Editing a minibinder against an MmcQ/YjbR family protein

A histidine sits between a tyrosine and a methionine in one loop of the target, an MmcQ/YjbR family DNA-binding protein from Oscillospiraceae. The surrounding site mixes exposed tryptophans with charged side chains, and the binder is a 64-residue miniprotein.

Target sequence: MSRPAQKQRLAAFAQEAFGVLPEYLWADSPGCFVLRHPISKKWFAVFMEVSGRRLGLESGEMVSIVNVKCDPLLIGSLLMEEGFFPAYHMNKSLWISILLDEKTGDKHIASLLEMSYEAVSLKRKKRRGAQEKSGELNP

Starting binder: QEFNFKKYLESRGIDFKKLRSMTPENAKEYIRKTLGLNEEDDDEAEDLYNLFEFLEEQRREKLQ

Predicted structure:
């Protein structure tokens, strides 16, 4: 009776909340995938498997992380929390890494996933007056 | 199944072999120009490059 790993639970949350599915960027690394906003096409989550040494941990064992986009004003305070690290590979001014070792709770990470998803969404307040270019091409 | 990121870039006009042969600065510029990104979209070109770089790191580690 095995419980799904935290990243599988977070992927299930993203499917339920946002209607998005993992996209595996490299076929033989199923532990590494991205979540992408279906309208803006921008990535808001990057799941990686990395050595703990890459995060500054004492152990070099492989760990799972998720990178999410984060308001730069919040990054400093989040980096004070256990399990939060400067973004691995992603832009450290715009992303943060979260260790998926069960110590940071699912609800906390899910709320950060939602914030990241909203950060890459289209701007809603300007949609009422602007007509998008519809590709009405006369055949 | 092959790598979805490569197909994504290729569908947008990015030649993956060309990208691999470039310096980081040239690669980001190539991505920006090929995708029609402007200054406000500069972080997208960097995100794409950083994902490409992570992919190359993974590829090299598998070959060792």
């Amino acid at each position: 009776m095995s419980r799904p790993a935290q990243k599988q639970r977070l992927a299930a949350f993203a499917q339920e909340a946002f209607g998005v599915l993992p996209e595996y960027l490299w076929a033989d690394s199923p532990g590494c995938f991205v979540l992408r906003h279906p309208i803006s096409k921008k990535w808001f989550a990057v799941f990686m498997e990395v050595s703990g040494r890459r995060l500054g941990l004492e152990s070099g064992e492989m760990v799972s992380i998720v990178n999410v986009k984060c308001d730069p004003l919040l990054i400093g305070s989040l980096l004070m929390e256990e399990g939060f690290f400067p973004a691995y590979h992603m832009n450290k001014s715009l992303w943060i890494s979260i260790l998926l070792d069960e110590k940071t709770g699912d609800k906390h990470i899910a709320s950060l996933l939602e914030m990241s998803y909203e950060a890459v969404s289209l701007k809603r307040k300007k949609r009422r007056g602007a007509q998008e270019k519809s590709g009405e091409l006369n055949p | 199944q092959e790598f979805n990121f490569k197909k994504y870039l290729e569908s947008r006009g990015i030649d993956f072999k060309k990208l691999r042969s470039m310096t980081p600065e040239n690669a980001k510029e190539y991505i920006r120009k090929t995708l029609g990104l402007n200054e406000e979209d500069d972080d997208e070109a960097e995100d794409l490059y950083n994902l490409f770089e992570f992919l190359e790191e993974q590829r090299r580690e598998k070959l060792q």

All structures and binding changes here are computed, not measured. The binder lays its fourth helix across the site, with further contacts from its N-terminal end. Each variant is compared with the parent sequence, meaning the best design so far.

Variant 1. The edits are aspartate 47 to glutamine and glutamate 57 to leucine. Binder Asp47 forms a salt bridge with target Lys69, hydrogen-bonds to Trp95 and rests against Met90 and Trp95, while binder Glu57 hydrogen-bonds to target Tyr88 and His89. The variant is predicted to bind worse, and the parent stays. Its placement is too uncertain to read contacts from. Both edits remove a negative charge from a polar pairing, so either could be responsible.

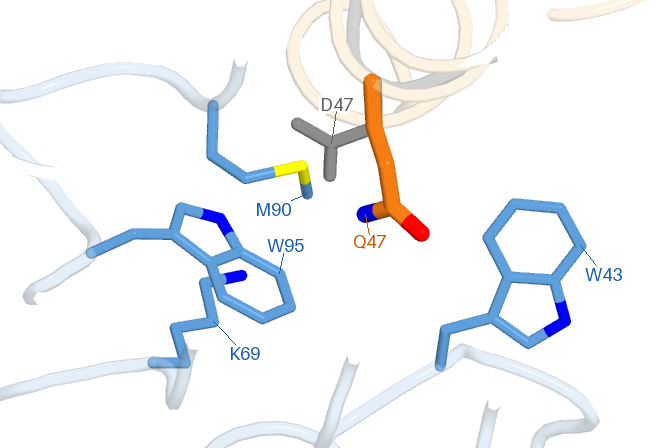
Aspartate 47 to glutamine near target Lys69, Met90 and Trp95, with the old side chain gray, the new one orange and target residues blue. Only one of the repeated predictions is pictured each time, with dashes for its possible hydrogen bonds; only those that persist from model to model count as bonds in the text.

Variant 2. Asparagine 4 goes to tyrosine and glutamate 44 to aspartate. Asn4, in the binder's opening loop, grazes target Tyr24 and Leu25, and Glu44 forms a salt bridge with target Lys42. In the model, this variant performs on par with the parent sequence, which is retained. The new tyrosine lies against target Glu23 and Leu25, while the shorter aspartate hardly reaches Lys42. Either both changes matter little or they cancel.

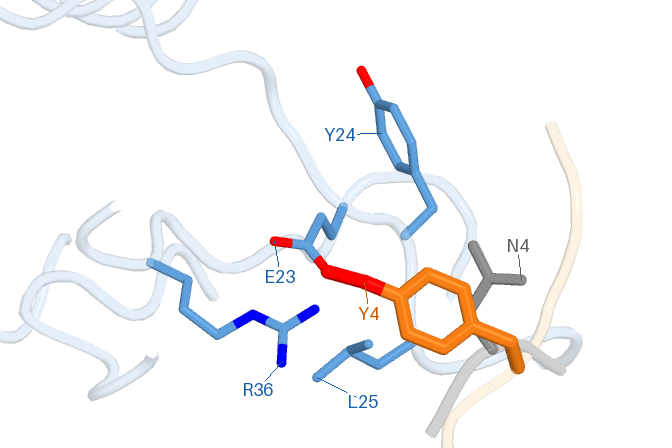
Asparagine 4 to tyrosine, with target Glu23, Tyr24, Leu25 and Arg36.

Variant 3. Aspartate 47, the partner of target Lys69 and Trp95, goes to asparagine, and leucine 51, which sits against target Trp43, Val46 and Met90, goes to methionine. If these edits were made, binding would probably be compromised, so neither is kept. Asn47 touches target Trp43, Met90 and Trp95 but lacks the salt bridge and hydrogen bond. Met51 trades target Met90 for Trp26 and His89, and binder Glu44 loses its salt bridge. Asparagine resembles aspartate without the charge, making charge a plausible cause, though the methionine may contribute.

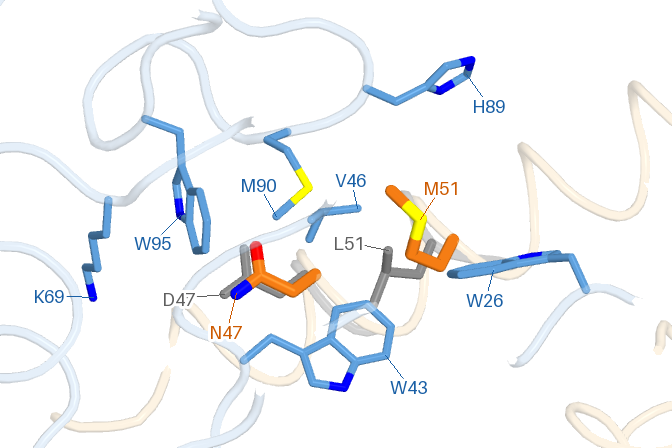
Leucine 51 to methionine and aspartate 47 to asparagine, among target Trp26, Trp43, Val46, Lys69, His89, Met90 and Trp95.

Variant 4. Next come glutamate 44 to aspartate and glutamate 57 to alanine. The first glutamate pairs with target Lys42, the second with target Tyr88 and His89. The predicted call is reduced binding, and the parent stands. Asp44 holds the salt bridge this time, but Ala57 only brushes His89, and binder Asn50 loses its hydrogen bond to that histidine's backbone. Since Asp44 is tolerated in variant 2, the lost hydrogen bonds at position 57 are the likelier cause.

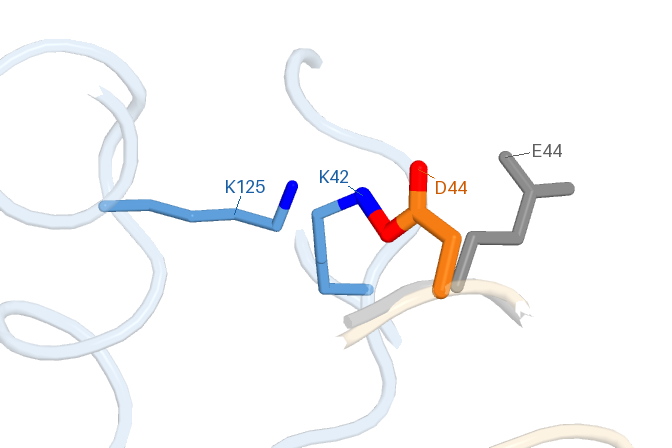
Glutamate 44 to aspartate with target Lys42 and Lys125, the old binder laid onto the new pose.

Variant 5. Asparagine 50 becomes valine and phenylalanine 54 becomes histidine. Asn50 hydrogen-bonds to the backbone of target His89 and touches Met90. Binder Phe54 nestles among target Trp26, Cys32, Met48, Tyr88 and His89. Grafting these edits onto the parent greatly loosens its predicted grip, and they are discarded. No reliable pose emerges. Valine has no side-chain hydrogen bond to offer, and histidine brings polar atoms into a largely hydrophobic pocket, so both are reasonable suspects.

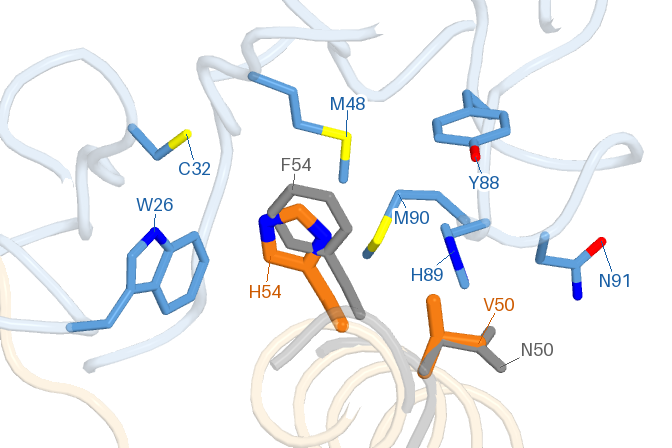
Phenylalanine 54 to histidine and asparagine 50 to valine, laid onto the earlier design's pose near target Trp26, Cys32, Met48, Tyr88, His89 and Met90.

Variant 6. The edits are aspartate 43 to methionine and glutamate 57 to glutamine. Binder Asp43 shares target Lys69 with Asp47 through its own salt bridge, and Glu57 bonds to target Tyr88 and His89. Predicted binding is severely impaired, leaving the parent in place. The model cannot settle on an arrangement for the complex. Removing acids at two separate spots along the helix may cost it too much polar anchoring.

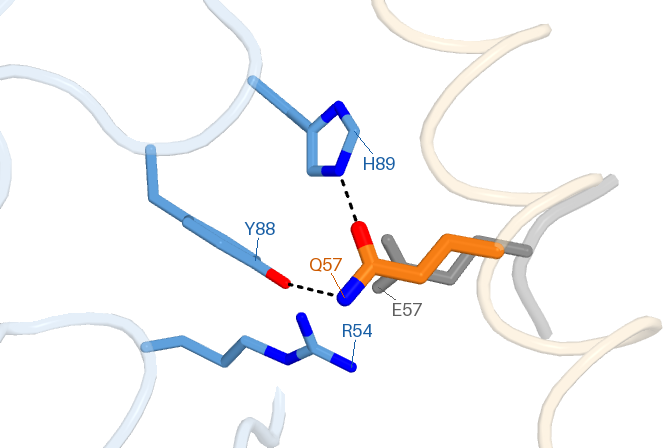
Glutamate 57 to glutamine, with target Arg54, Tyr88 and His89.

Variant 7. Phenylalanine 5 goes to tryptophan and leucine 48 to glycine. Phe5, in the binder's first helix, leans on target Leu25 and Trp43, and Leu48 meets the same tryptophan. The variant is expected to bind far worse and is dropped. Again there is no trustworthy pose. Glycine removes a hydrophobic side chain and tends to destabilize helices, while tryptophan may crowd position 5, but these effects cannot be separated here.

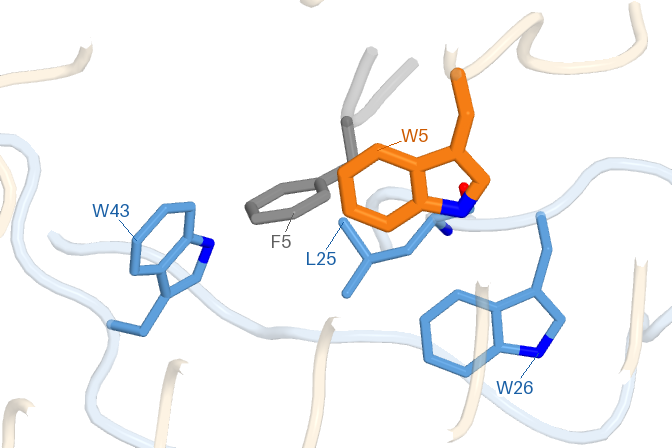
Phenylalanine 5 to tryptophan, laid onto the earlier design's pose beside target Leu25, Trp26 and Trp43.

Variant 8. Aspartate 47 changes to isoleucine and glutamate 57 to glutamine. The original acids engage target Lys69 and Trp95, and target Tyr88 and His89, respectively. This variant performs worse than the parent sequence in the prediction and is set aside. Ile47 fits against target Trp43, Met90 and Trp95 without any polar bond, and Gln57 keeps His89 but lets go of Tyr88. Extra hydrophobic contact apparently does not repay the lost polar interactions.

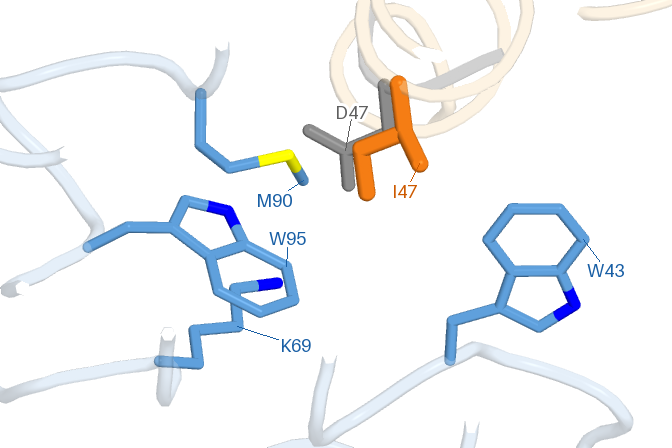
Aspartate 47 to isoleucine, with target Trp43, Lys69, Met90 and Trp95.

Variant 9. Phenylalanine 5 becomes leucine and glutamine 58 becomes isoleucine. Phe5 rests on target Leu25 and Trp43, whereas Gln58 only skims target Ser29 and Glu49. With these edits, binding would probably be improved, and the variant becomes the parent sequence. Leu5 gives up Trp43 but stays on Leu25, now with a hydrogen bond between their backbones. Ile58 settles against target Trp26, Asp28 and Ser29, and binder Leu51 gains a backbone hydrogen bond to Trp26. Together the edits seem to seat the binder more snugly along this target loop, though neither can be credited alone.

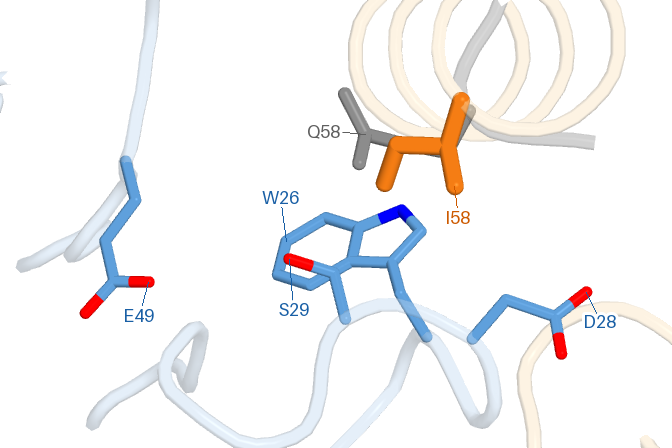
Glutamine 58 to isoleucine, with target Trp26, Asp28, Ser29 and Glu49.

Variant 10. The edits are asparagine 50 to serine and glutamate 57 to asparagine. Asn50 holds the backbone of target His89. In the current parent, Glu57 adds a salt bridge with target Arg54 to its bonds with Tyr88 and His89. The computed verdict is reduced binding, so the parent is unchanged. Ser50 preserves the hydrogen bond, but Asn57 merely touches His89. The short, neutral side chain probably cannot replace glutamate's reach and charge.

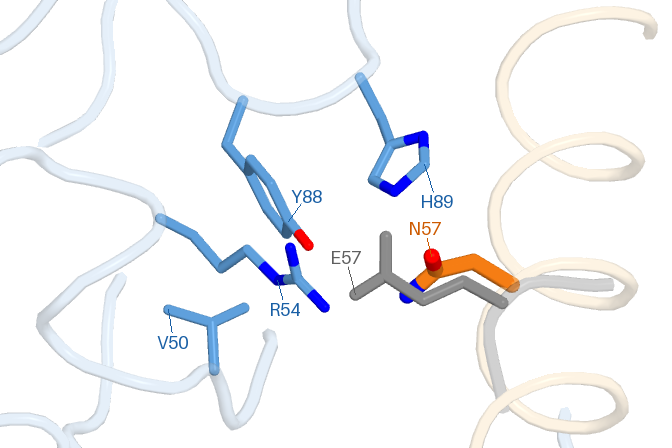
Glutamate 57 to asparagine, with target Val50, Arg54, Tyr88 and His89.

Variant 11. Asparagine 50 again goes to serine, now with leucine 55 to alanine. Asn50 contacts target His89 and Met90, and Leu55 lies against target Trp26. Grafting this pair onto the parent improves its modelled grip, and both edits are carried forward. Ser50 keeps the backbone hydrogen bond, Ala55 barely meets Trp26, and binder Glu53 now hydrogen-bonds to target His89. Smaller side chains may let the helix settle better, although the contacts do not show which edit helps. Serine's presence here also points to Asn57 as the liability in variant 10.

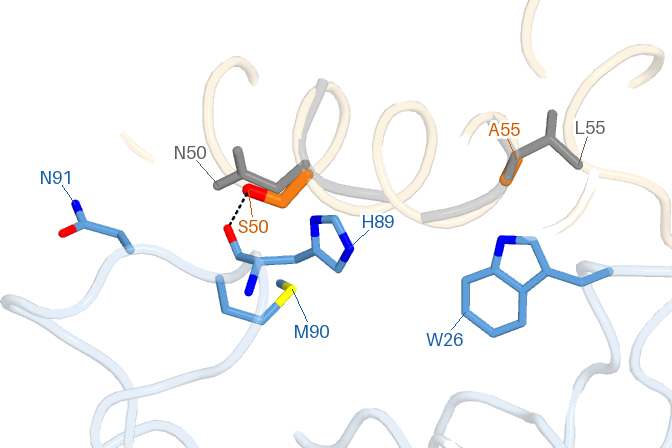
Asparagine 50 to serine and leucine 55 to alanine, with target Trp26, His89, Met90 and Asn91.

Variant 12. Leucine 48, which touches target Trp43, goes to tyrosine, and glutamate 53, hydrogen-bonded to target His89, goes to leucine. Binding is predicted to be impaired, and the edits are left behind. Tyr48 still lies on Trp43, while Leu53 has little contact with His89. The missing hydrogen bond is the visible loss, but the bulkier tyrosine could also play a part.

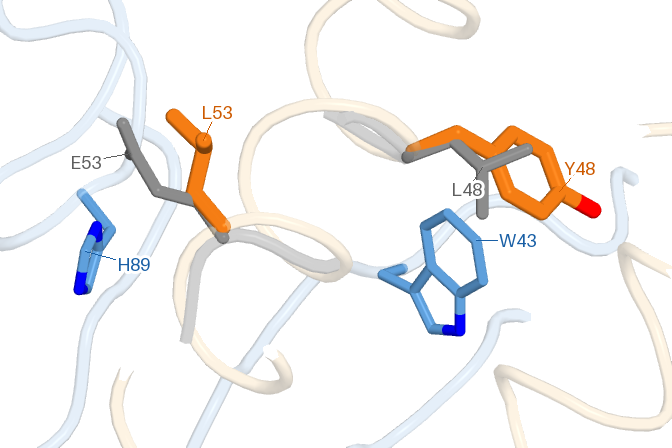
Leucine 48 to tyrosine and glutamate 53 to leucine, with target Trp43 and His89.

Variant 13. Asparagine 4 becomes aspartate and glutamate 44 becomes phenylalanine. Asn4 skims target Tyr24, Leu25 and Ala27, and Glu44 has no lasting target contact in this parent. The variant is predicted to bind about as well, so the parent remains. Asp4 stays at the fringe, while Phe44 rests against target Lys42 and Trp43. That added contact brings no evident benefit, which suggests both positions are peripheral.

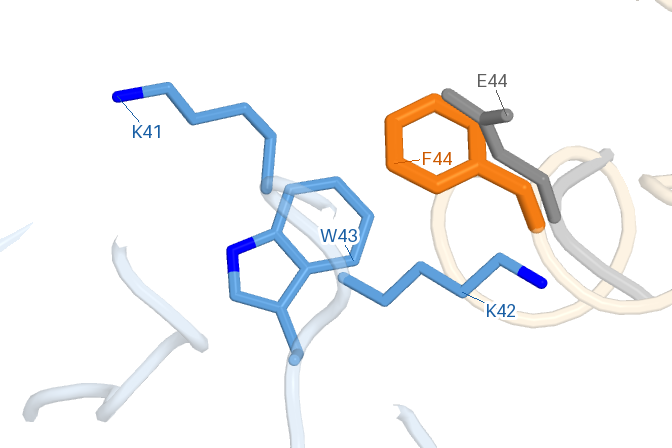
Glutamate 44 to phenylalanine, with target Lys41, Lys42 and Trp43.

Variant 14. Phenylalanine 3, in the opening loop against target Leu25, goes to lysine, and glutamate 46, against target Asn91, goes to aspartate. In the model, the variant performs on par with the parent sequence and is not adopted. Lys3 makes no steady contact, and Asp46 hardly reaches Asn91. Meanwhile binder Asn4 rests on Leu25 and binder Asp43 pairs with target Lys42, perhaps offsetting small losses.

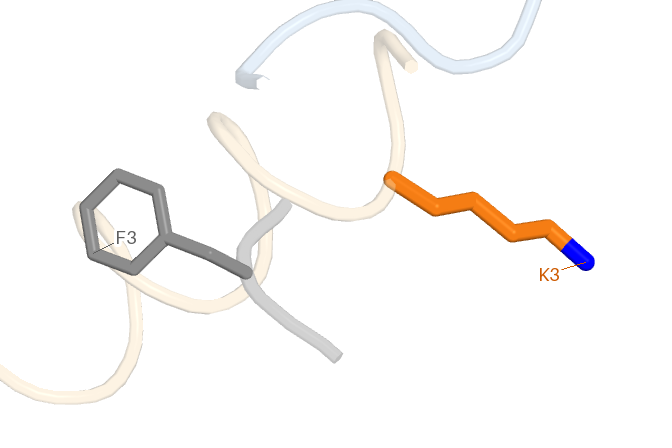
Phenylalanine 3 to lysine, the old binder laid onto the new pose, with no target residue close enough to draw.

Variant 15. The edits are aspartate 42 to arginine and glutamate 44 to phenylalanine. Neither binder acid keeps a steady contact with the target. If they were replaced this way, binding would probably be untouched, and the parent holds. Arg42 finds no partner either, and Phe44 lies on target Trp43. Even a charge reversal seems to matter little where the side chain does not engage the target.

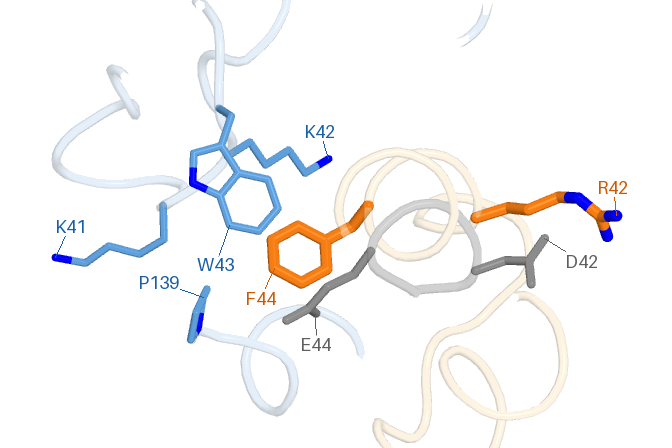
Glutamate 44 to phenylalanine and aspartate 42 to arginine, with target Lys41, Lys42, Trp43 and Pro139.

Variant 16. Phenylalanine 3 goes to lysine and tyrosine 8 to phenylalanine. Phe3 touches target Leu25, and Tyr8, in the first helix, touches target Trp43. The prediction is essentially no change in binding, and the parent is kept. Lys3 grazes target Tyr24 and Leu25, while Phe8 has no persistent contact. Both original contacts appear dispensable.

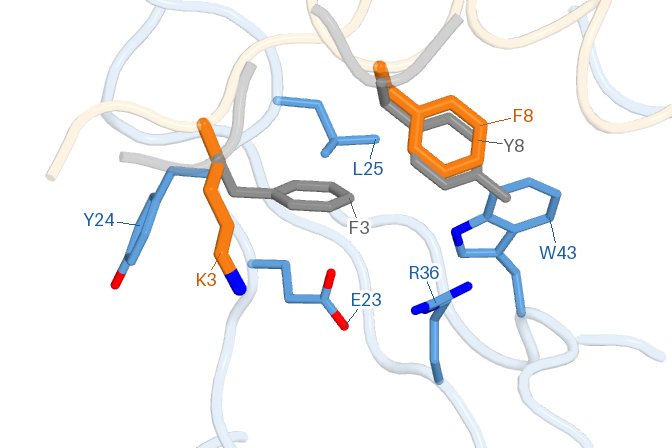
Phenylalanine 3 to lysine and tyrosine 8 to phenylalanine, with target Glu23, Tyr24, Leu25, Arg36 and Trp43.

The best design overall is variant 11, which carries phenylalanine 5 to leucine, asparagine 50 to serine, leucine 55 to alanine and glutamine 58 to isoleucine. It is predicted to bind far better than the starting design, with a confidently modelled interface.

Final binder: QEFNLKKYLESRGIDFKKLRSMTPENAKEYIRKTLGLNEEDDDEAEDLYSLFEFAEEIRREKLQ

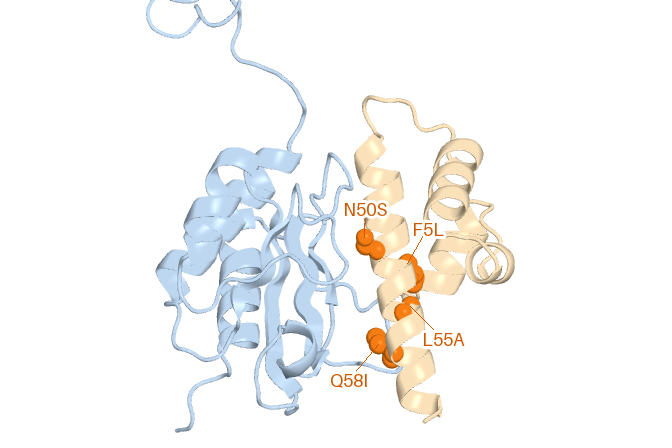
The final complex, with the target pale blue, the binder pale orange and side chains that differ from the start as orange spheres.

For this target, the predictions favor a helix with a hydrophobic center and well-placed acids on either side. Binder Phe54 fills the pocket by target Trp26, Cys32 and Met48, and binder Leu48 and Leu51 cover target Trp43. Binder Asp43 and Asp47 meet target Lys69, while binder Glu53 and Glu57 hydrogen-bond to target His89. Every variant that replaces Asp47 or Glu57 fares worse, though always with a second edit present. Binder Glu61 and Lys62 add salt bridges to target Arg54 and Asp28, but their importance is untested.

The predictions also favor two pairs of binder residues: Leu5 with Ile58 along the target loop from Leu25 to Ser29, and a small hydrogen-bonding Ser50 with Ala55. Binder positions 3, 4, 8, 42, 44 and 46 tolerate the changes tried. The edits to avoid, judging from these paired changes, are those that neutralize the anchoring acids, remove the hydrogen bond at position 50, make position 54 polar or put glycine at position 48.